# Mutating a nanobody against a sulfatase-modifying factor enzyme-like domain-containing protein

The target, a sulfatase-modifying factor enzyme-like domain-containing protein: MGEKMKKLLLLIATTLLLHSENYTNSIGMEFAKIPSGSFMMGRDSNFEEGNDDELPQHQESVSSFYIQTTEVTQAQWMAVMGSNPSQFKGRTNPVEMVSWYDAKAFIEKLNAKEGTSKYYLSSEVEWEYAARAGSTTAYCFGDDEGGLGEYAWYYYNSNKQTHPVAQKRANKWGLYDMHGNVWEWTSSCDSKNYNSGCYSEGSRSLRGGCWSCDADSSRAAYRSSYSPAVRYYGGGFRVARMLD

The starting nanobody, numbered sequentially along its chain: QVQLQESGGGLVQAGGSLRLSCAASGRTIINYNMGWFRKAPGKEREFVAAIEMIGGRTYYADSVKGRFAFSRDNAKNTVYLQMNSLKPEDTAVYYCVAGIIDTRKYYDENVYDYWGQGTQVTVSS

The two are predicted to dock like this:
Amino acid sequence: MGEKMKKLLLLIATTLLLHSENYTNSIGMEFAKIPSGSFMMGRDSNFEEGNDDELPQHQESVSSFYIQTTEVTQAQWMAVMGSNPSQFKGRTNPVEMVSWYDAKAFIEKLNAKEGTSKYYLSSEVEWEYAARAGSTTAYCFGDDEGGLGEYAWYYYNSNKQTHPVAQKRANKWGLYDMHGNVWEWTSSCDSKNYNSGCYSEGSRSLRGGCWSCDADSSRAAYRSSYSPAVRYYGGGFRVARMLD
Amino acid sequence: QVQLQESGGGLVQAGGSLRLSCAASGRTIINYNMGWFRKAPGKEREFVAAIEMIGGRTYYADSVKGRFAFSRDNAKNTVYLQMNSLKPEDTAVYYCVAGIIDTRKYYDENVYDYWGQGTQVTVSS
Repeated sequence: MGEKMKKLLLLIATTLLLHSENYTNSIGMEFAKIPSGSFMMGRDSNFEEGNDDELPQHQESVSSFYIQTTEVTQAQWMAVMGSNPSQFKGRTNPVEMVSWYDAKAFIEKLNAKEGTSKYYLSSEVEWEYAARAGSTTAYCFGDDEGGLGEYAWYYYNSNKQTHPVAQKRANKWGLYDMHGNVWEWTSSCDSKNYNSGCYSEGSRSLRGGCWSCDADSSRAAYRSSYSPAVRYYGGGFRVARMLD
Repeated sequence: QVQLQESGGGLVQAGGSLRLSCAASGRTIINYNMGWFRKAPGKEREFVAAIEMIGGRTYYADSVKGRFAFSRDNAKNTVYLQMNSLKPEDTAVYYCVAGIIDTRKYYDENVYDYWGQGTQVTVSS
């Protein structure tokens, strides 16, 4: 076995190992396995500027789960739901113009299609844990918004539209577009402070920022919320899955 | 391009009320955060109120909180500023503004791309 063949086999094996925990489902949705662990949720007000609803910073424990490596694409949406609601058309662009109820309906149909109950909409806690990928900084890559354009589609680089998923750098856990492109619905209700219970009846949390967002709105700790019936061209979602 | 046209200004006695309207054309307001700024003679232009494009959440300058109410009517492509308990200090030209940046910096005039020509509000003592 020659040296070039040994190097090629090592590269292939290393690549396969990096993807060994990923799961691809029947309609081409790719999921990364997120390790169990603890993290600091919210912002450290001594080092990160932000809003009051990002406080207090507190420890959360998270069990291992799968989360989609990208937002749900328009192709994936259409494979389950049959039509494309999105304003910015593109098979590999995130689906948008979907309410929280629409996202839940997609997940219900996906579960039925695969004969399971394991797909779900992540909680705000699970979302932030995955987005940070071990970081304690404003963004997964650090605190300097000058780097955001490598990881995100946001107001200053998006040309006022969504873009194909996974065109920017992934975070350390292989997740794309956790900053920017579209806001992502979570299962969590709006809470004024993490410990105060639901702030607004019926509202659901959105995370991550979007193509029309400034850098501040794209921070890992930044929280948004809307009525679950809202549909708009900056809002989509990604899917989580329980382990087998 | 969105075009903004304010109306409903005028002269009113202190303690009175006015309702400003801002009709938009060229684009629908459902895709914009909307706001009001005002300019009094000899003073810097200042933030008055904002309303988010999604959800309709409103924000107010401290000087007008509890007296002014900002609303939007997407069907009429119009936003309204209801001004109650008016004071002489509220005398100004009021500007309707629109922007697409999704931000909580609603008080910063630089996040708004489109400006109306203004409507005069005069509150006599």

All structures and outcomes here were computed, and none was measured in an experiment.

## Design 1: G55A

G55A, in CDR2, was expected to help greatly. Glycine had made no lasting contact, whereas alanine's methyl group rested against target Y226, and binder R57 gained a hydrogen bond to the backbone of target S225. A small nonpolar group probably suited this spot beside an aromatic ring. This became the working design.

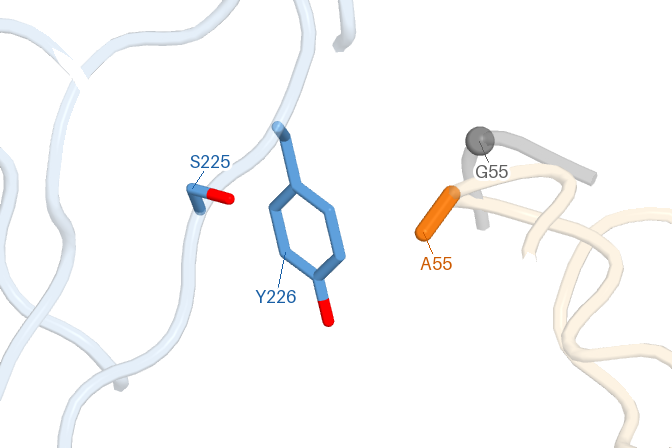
G55A beside target S225 and Y226, with the old side chain in gray, the new one in orange and target residues in blue. Each close-up shows one of several predicted models, with close polar atoms joined by dashes; the discussion ignores those that don't recur across predictions.

## Design 2: N31G+I100W+D102Y+R104S

These mutations were expected to make little difference, and were not kept. In CDR3, W100 reached target W211 and S212, while Y102 traded a hydrogen bond with target W183 for one with S224. However, G31 in CDR1 lost target Y232, and S104 gave up arginine's salt bridge to target D53. The added aromatic contacts may have offset those losses.

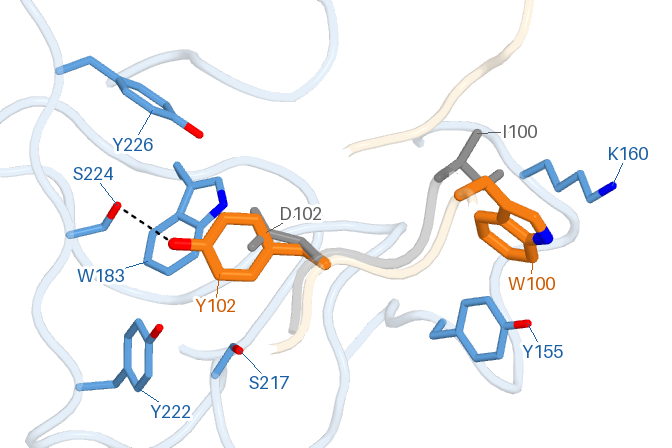
D102Y and I100W among target Y155, K160, W183, S217, Y222 and S224.

## Design 3: I54T+R57M+I100F+D102S

This set was expected to hurt badly. The smaller T54 kept target Y226 but lost V230 and Y232. M57, whose side chain cannot donate a hydrogen bond, lost target S225, and S102 no longer reached target W183. F100 added contacts with target W211 and S212, apparently too little to compensate.

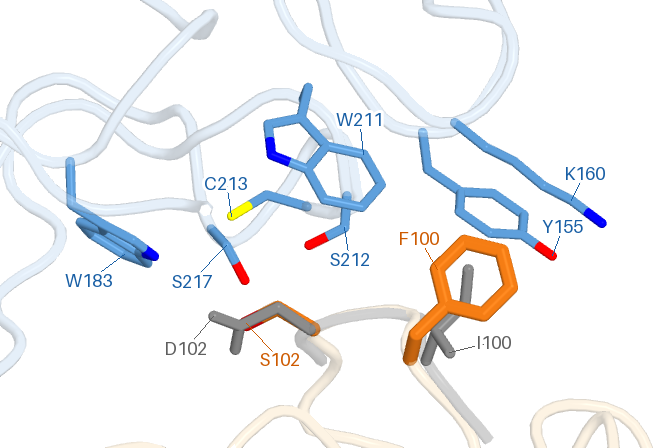
D102S and I100F near target Y155, K160, W183, W211, S212 and C213.

## Design 4: I54N

On its own, I54N was expected to hurt. Isoleucine had nestled against target Y226, V230 and Y232, which asparagine only grazed. The likely cost was giving up hydrophobic contact without finding a hydrogen-bond partner for the amide.

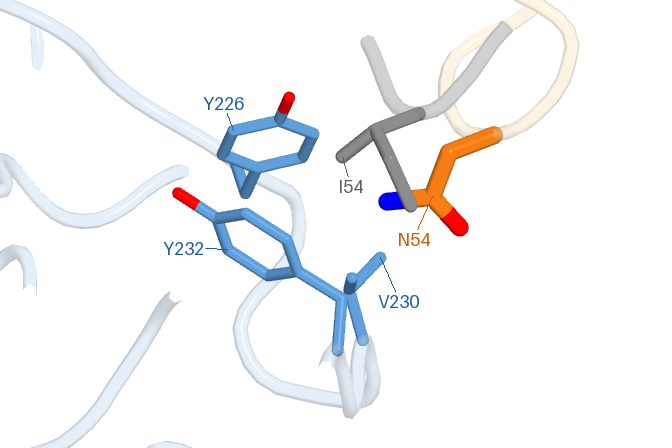
I54N facing target Y226, V230 and Y232.

## Design 5: D102Q

D102Q was expected to help, and joined G55A in the working design. Glutamine preserved the backbone hydrogen bonds to target S212, D214 and S217, and exchanged aspartate's hydrogen bond to W183 for one to Y232. Binder R104 also switched its salt bridge from target D53 to D216. A longer, neutral side chain may have suited this partly aromatic site, which had the acidic D214 close by.

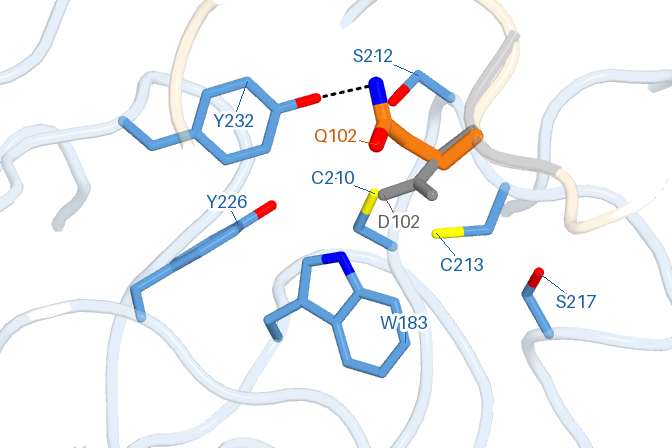
D102Q among target W183, S212, C213, S217 and Y232.

## Design 6: A55G+I101R+Q102D+N110K

A large setback was predicted for this combination, which undid both retained mutations. G55 lost alanine's contact with target Y226, D102 lost the bond to Y232, and the nanobody shifted on the target. R101 formed a hydrogen bond with target Y156 and a salt bridge with D214, while position 110 stayed out of contact. The reversions were plausible causes, though neither was isolated here.

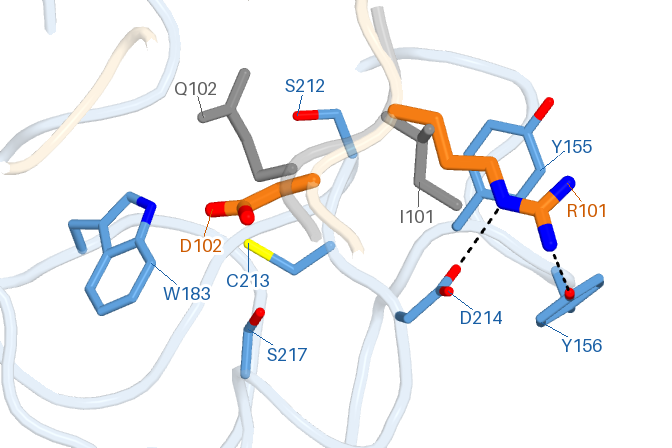
Q102D and I101R near target Y155, Y156, S212, C213, D214 and S217.

## Design 7: A55R+R57D+Q102N+T103M

Together these were expected to hurt severely. The nanobody could not be placed reliably, so its new contacts were unknown. The mutations crowded position 55, reversed the charge at 57, shortened the side chain that had reached target Y232, and removed the T103 hydroxyl that had bonded to target D214. Any of these could have contributed.

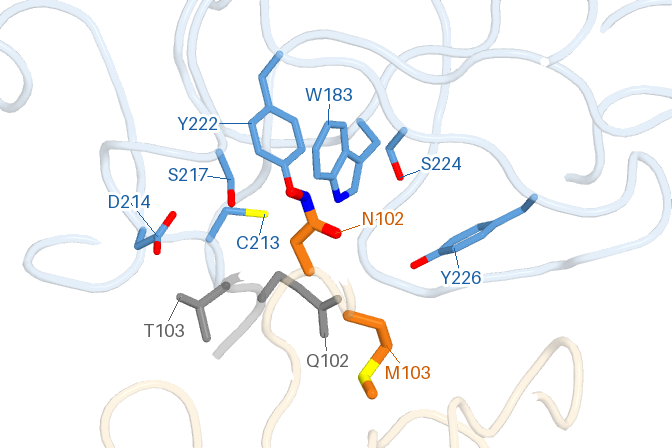
Q102N and T103M with target W183, C213, D214, S217 and Y222.

## Design 8: I54Y+A55R+R57S+I100F

This group was expected to hurt. Y54 retained isoleucine's target partners, R55 lay against target S225 and Y226, and F100 added target S212. Yet S57 lost the hydrogen bond to the target's S225 backbone, and binder N31 lost target Y232. Extra bulk did not bring a better prediction, although the contacts pointed to no single cause.

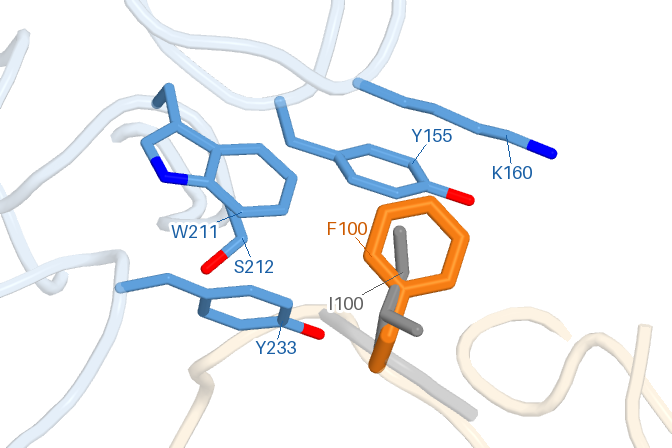
I100F beside target Y155, K160, W211 and S212.

## Design 9: N31D+I54N+I101R+D108N

These mutations were expected to help, and all entered the working design. N54 now hydrogen-bonded to target S224 while touching Y226, and R101 bonded to target Y156 while staying against Y155. D31 kept target Y233 but lost Y232, which binder M53 picked up. Position 108 remained out of contact. Binder R57 left target S225 for a salt bridge with D53 and a hydrogen bond to the R223 backbone.

I54N had been unfavorable alone, so its effect seemed to depend on context, perhaps on whether its amide found a partner. No one mutation could be credited with the gain.

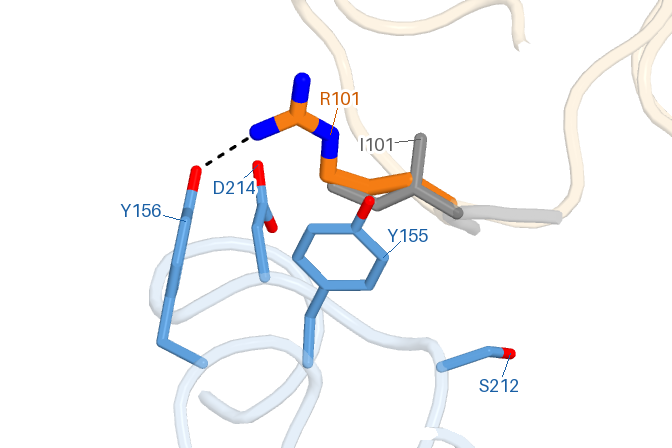
I101R near target Y155, Y156, S212 and D214.

## Design 10: Y106G

The prediction was essentially unchanged by Y106G, which was not adopted. Neither tyrosine nor glycine at this CDR3 position made a lasting target contact, which probably explained why the ring was dispensable.

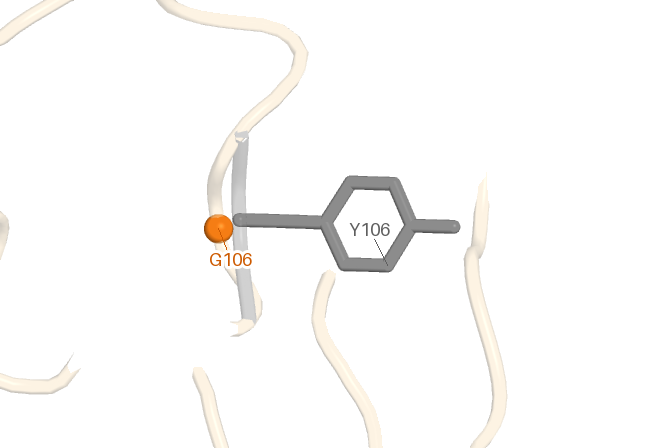
Y106G, with no target residue near enough to be drawn.

## Design 11: R27L+R57K+R104Q+D113Y

This variant was expected to hurt a great deal, and yielded no trustworthy placement. Binder R27 and D113 had only brushed the target, but R57 and R104 had formed salt bridges with target D53 and D216. Glutamine lacks the charge, and lysine lacks arginine's broad hydrogen-bonding head, so those replacements were the likelier causes.

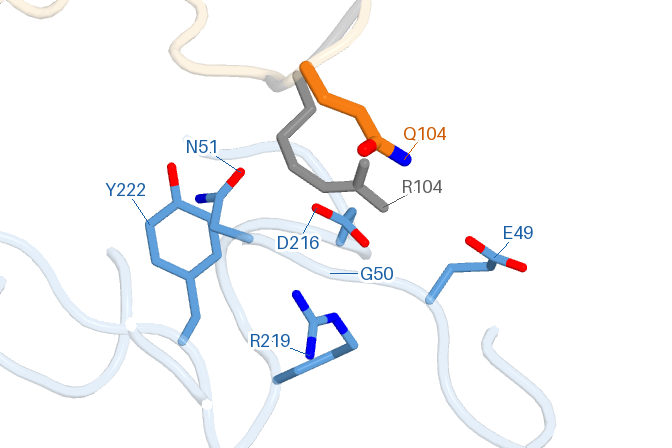
R104Q, laid onto the earlier design's pose, near target G50, N51, D216, R219 and Y222.

## Design 12: R104H

R104H was expected to hurt. Arginine had stretched along target G50, N51 and Y222 and paired with D216, despite the like charge of nearby R219. Histidine, shorter and mostly neutral, only skimmed target D214 and D216. Losing both reach and charge probably outweighed the contacts gained elsewhere.

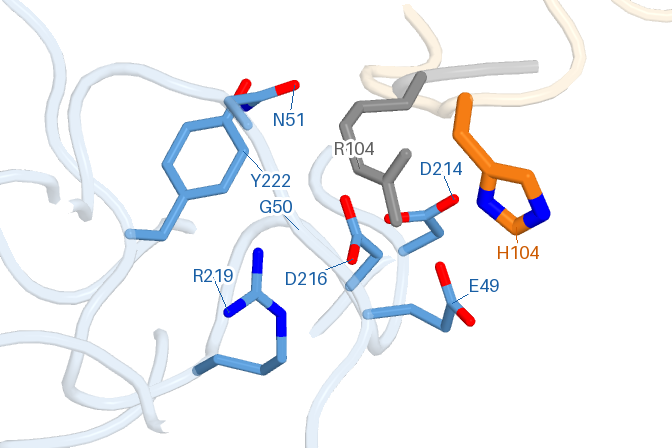
R104H among target G50, N51, D214, D216, R219 and Y222.

## Design 13: R27L+D31S+R101A+R104S

Here the mutations were expected to hurt substantially. S104 hydrogen-bonded to target D216 but lost the salt bridge and surrounding contacts. A101 kept target Y155 but lost Y156, S31 only grazed target Y233, and L27 made no lasting contact. R104S had been tolerated in design 2, alongside new aromatic residues, so its cost may have depended on its companions.

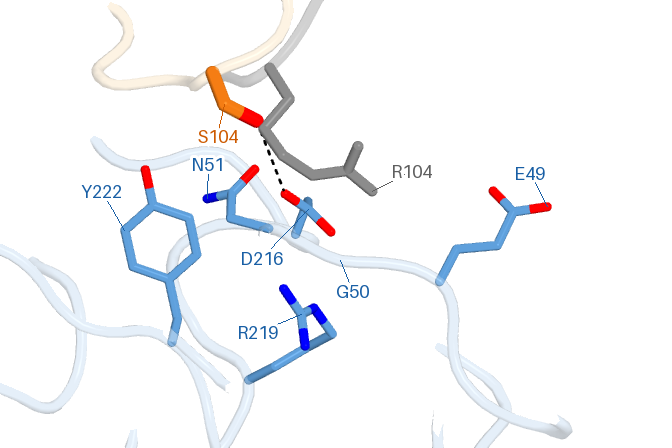
R104S near target G50, N51, D216, R219 and Y222.

## Design 14: R57S

Taken alone, R57S was expected to hurt. Serine lost both the salt bridge to target D53 and the hydrogen bond to the R223 backbone. Binder R104 also slipped away from target N51 and Y222, suggesting that R57 helped to seat CDR3 as well as making its own contacts.

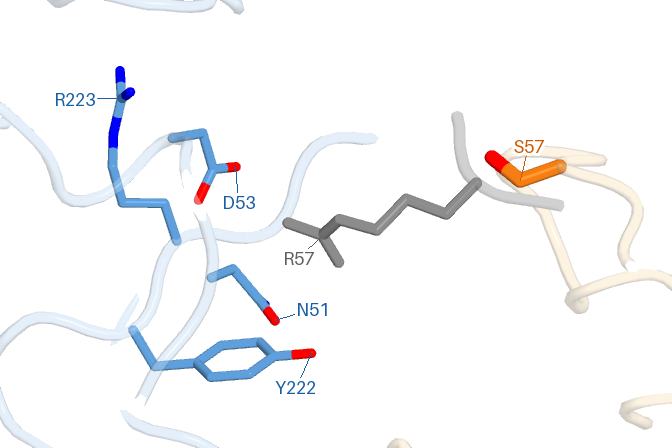
R57S beside target N51, D53, Y222 and R223.

## Design 15: D31S+R57Q+R104K+D113G

These mutations were expected to hurt sharply, and left the nanobody's position uncertain. As in design 11, both salt-bridging arginines were replaced, this time with the lysine at 104. Keeping one positive charge was not enough in either variant, although the accompanying mutations could have shared the blame.

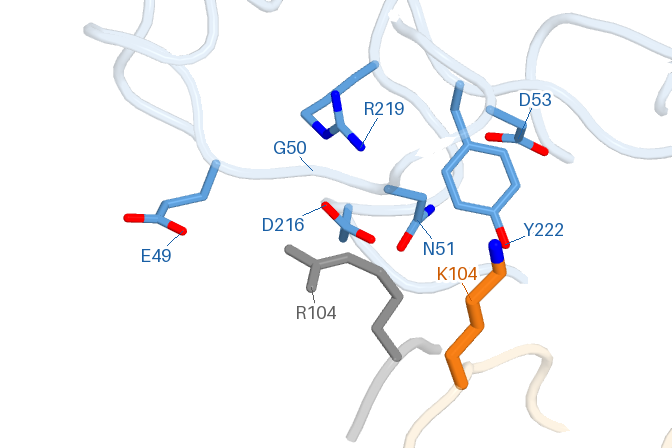
R104K near target G50, N51, D53, D216, R219 and Y222.

## The final design

Design 9 was the best overall, carrying N31D+I54N+G55A+I101R+D102Q+D108N. It was predicted to be far better than the starting nanobody, with a confidently modelled interface.

Its sequence: QVQLQESGGGLVQAGGSLRLSCAASGRTIIDYNMGWFRKAPGKEREFVAAIEMNAGRTYYADSVKGRFAFSRDNAKNTVYLQMNSLKPEDTAVYYCVAGIRQTRKYYNENVYDYWGQGTQVTVSS

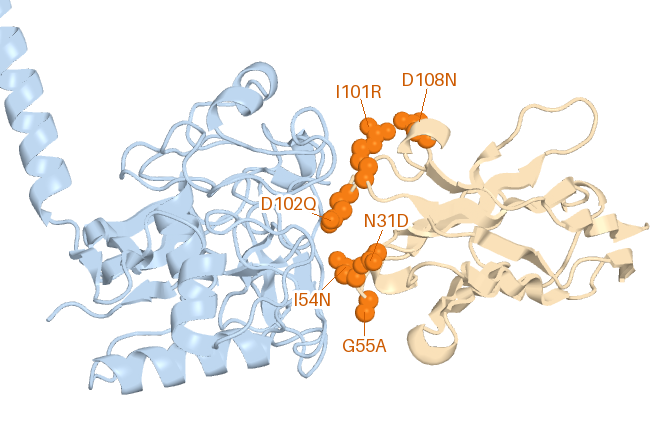
The final complex, with the target in pale blue, the binder in pale orange and side chains that differ from the start as orange spheres.

## What the target wants from a binder

The predictions favored an interface carried by CDR2 and binder positions 100 to 104 of CDR3. At its center, glutamine at 102 was preferred to aspartate. In the final model it bonded to target W183 and Y232 while its backbone paired with S212 and D214. Beside it, binder T103 offered a hydroxyl to target D214, I100 lay against K160 and W211, and R101 met Y155 and Y156, although these positions were never varied alone.

Arginine was favored at binder 57 and 104, where it reached the acidic target residues D53 and D216. Alanine was preferred to glycine at 55. Position 54 suited either a hydrophobic side chain against target Y226, V230 and Y232 or, in the right context, an asparagine bonded to S224.

The predictions argued against replacing either of those arginines, especially both at once, and against leaving a polar group unpartnered at 54. Larger aromatics at 100 added contacts but never appeared in an improved design, and removing the side chain at 106, outside the interface, offered no predicted gain.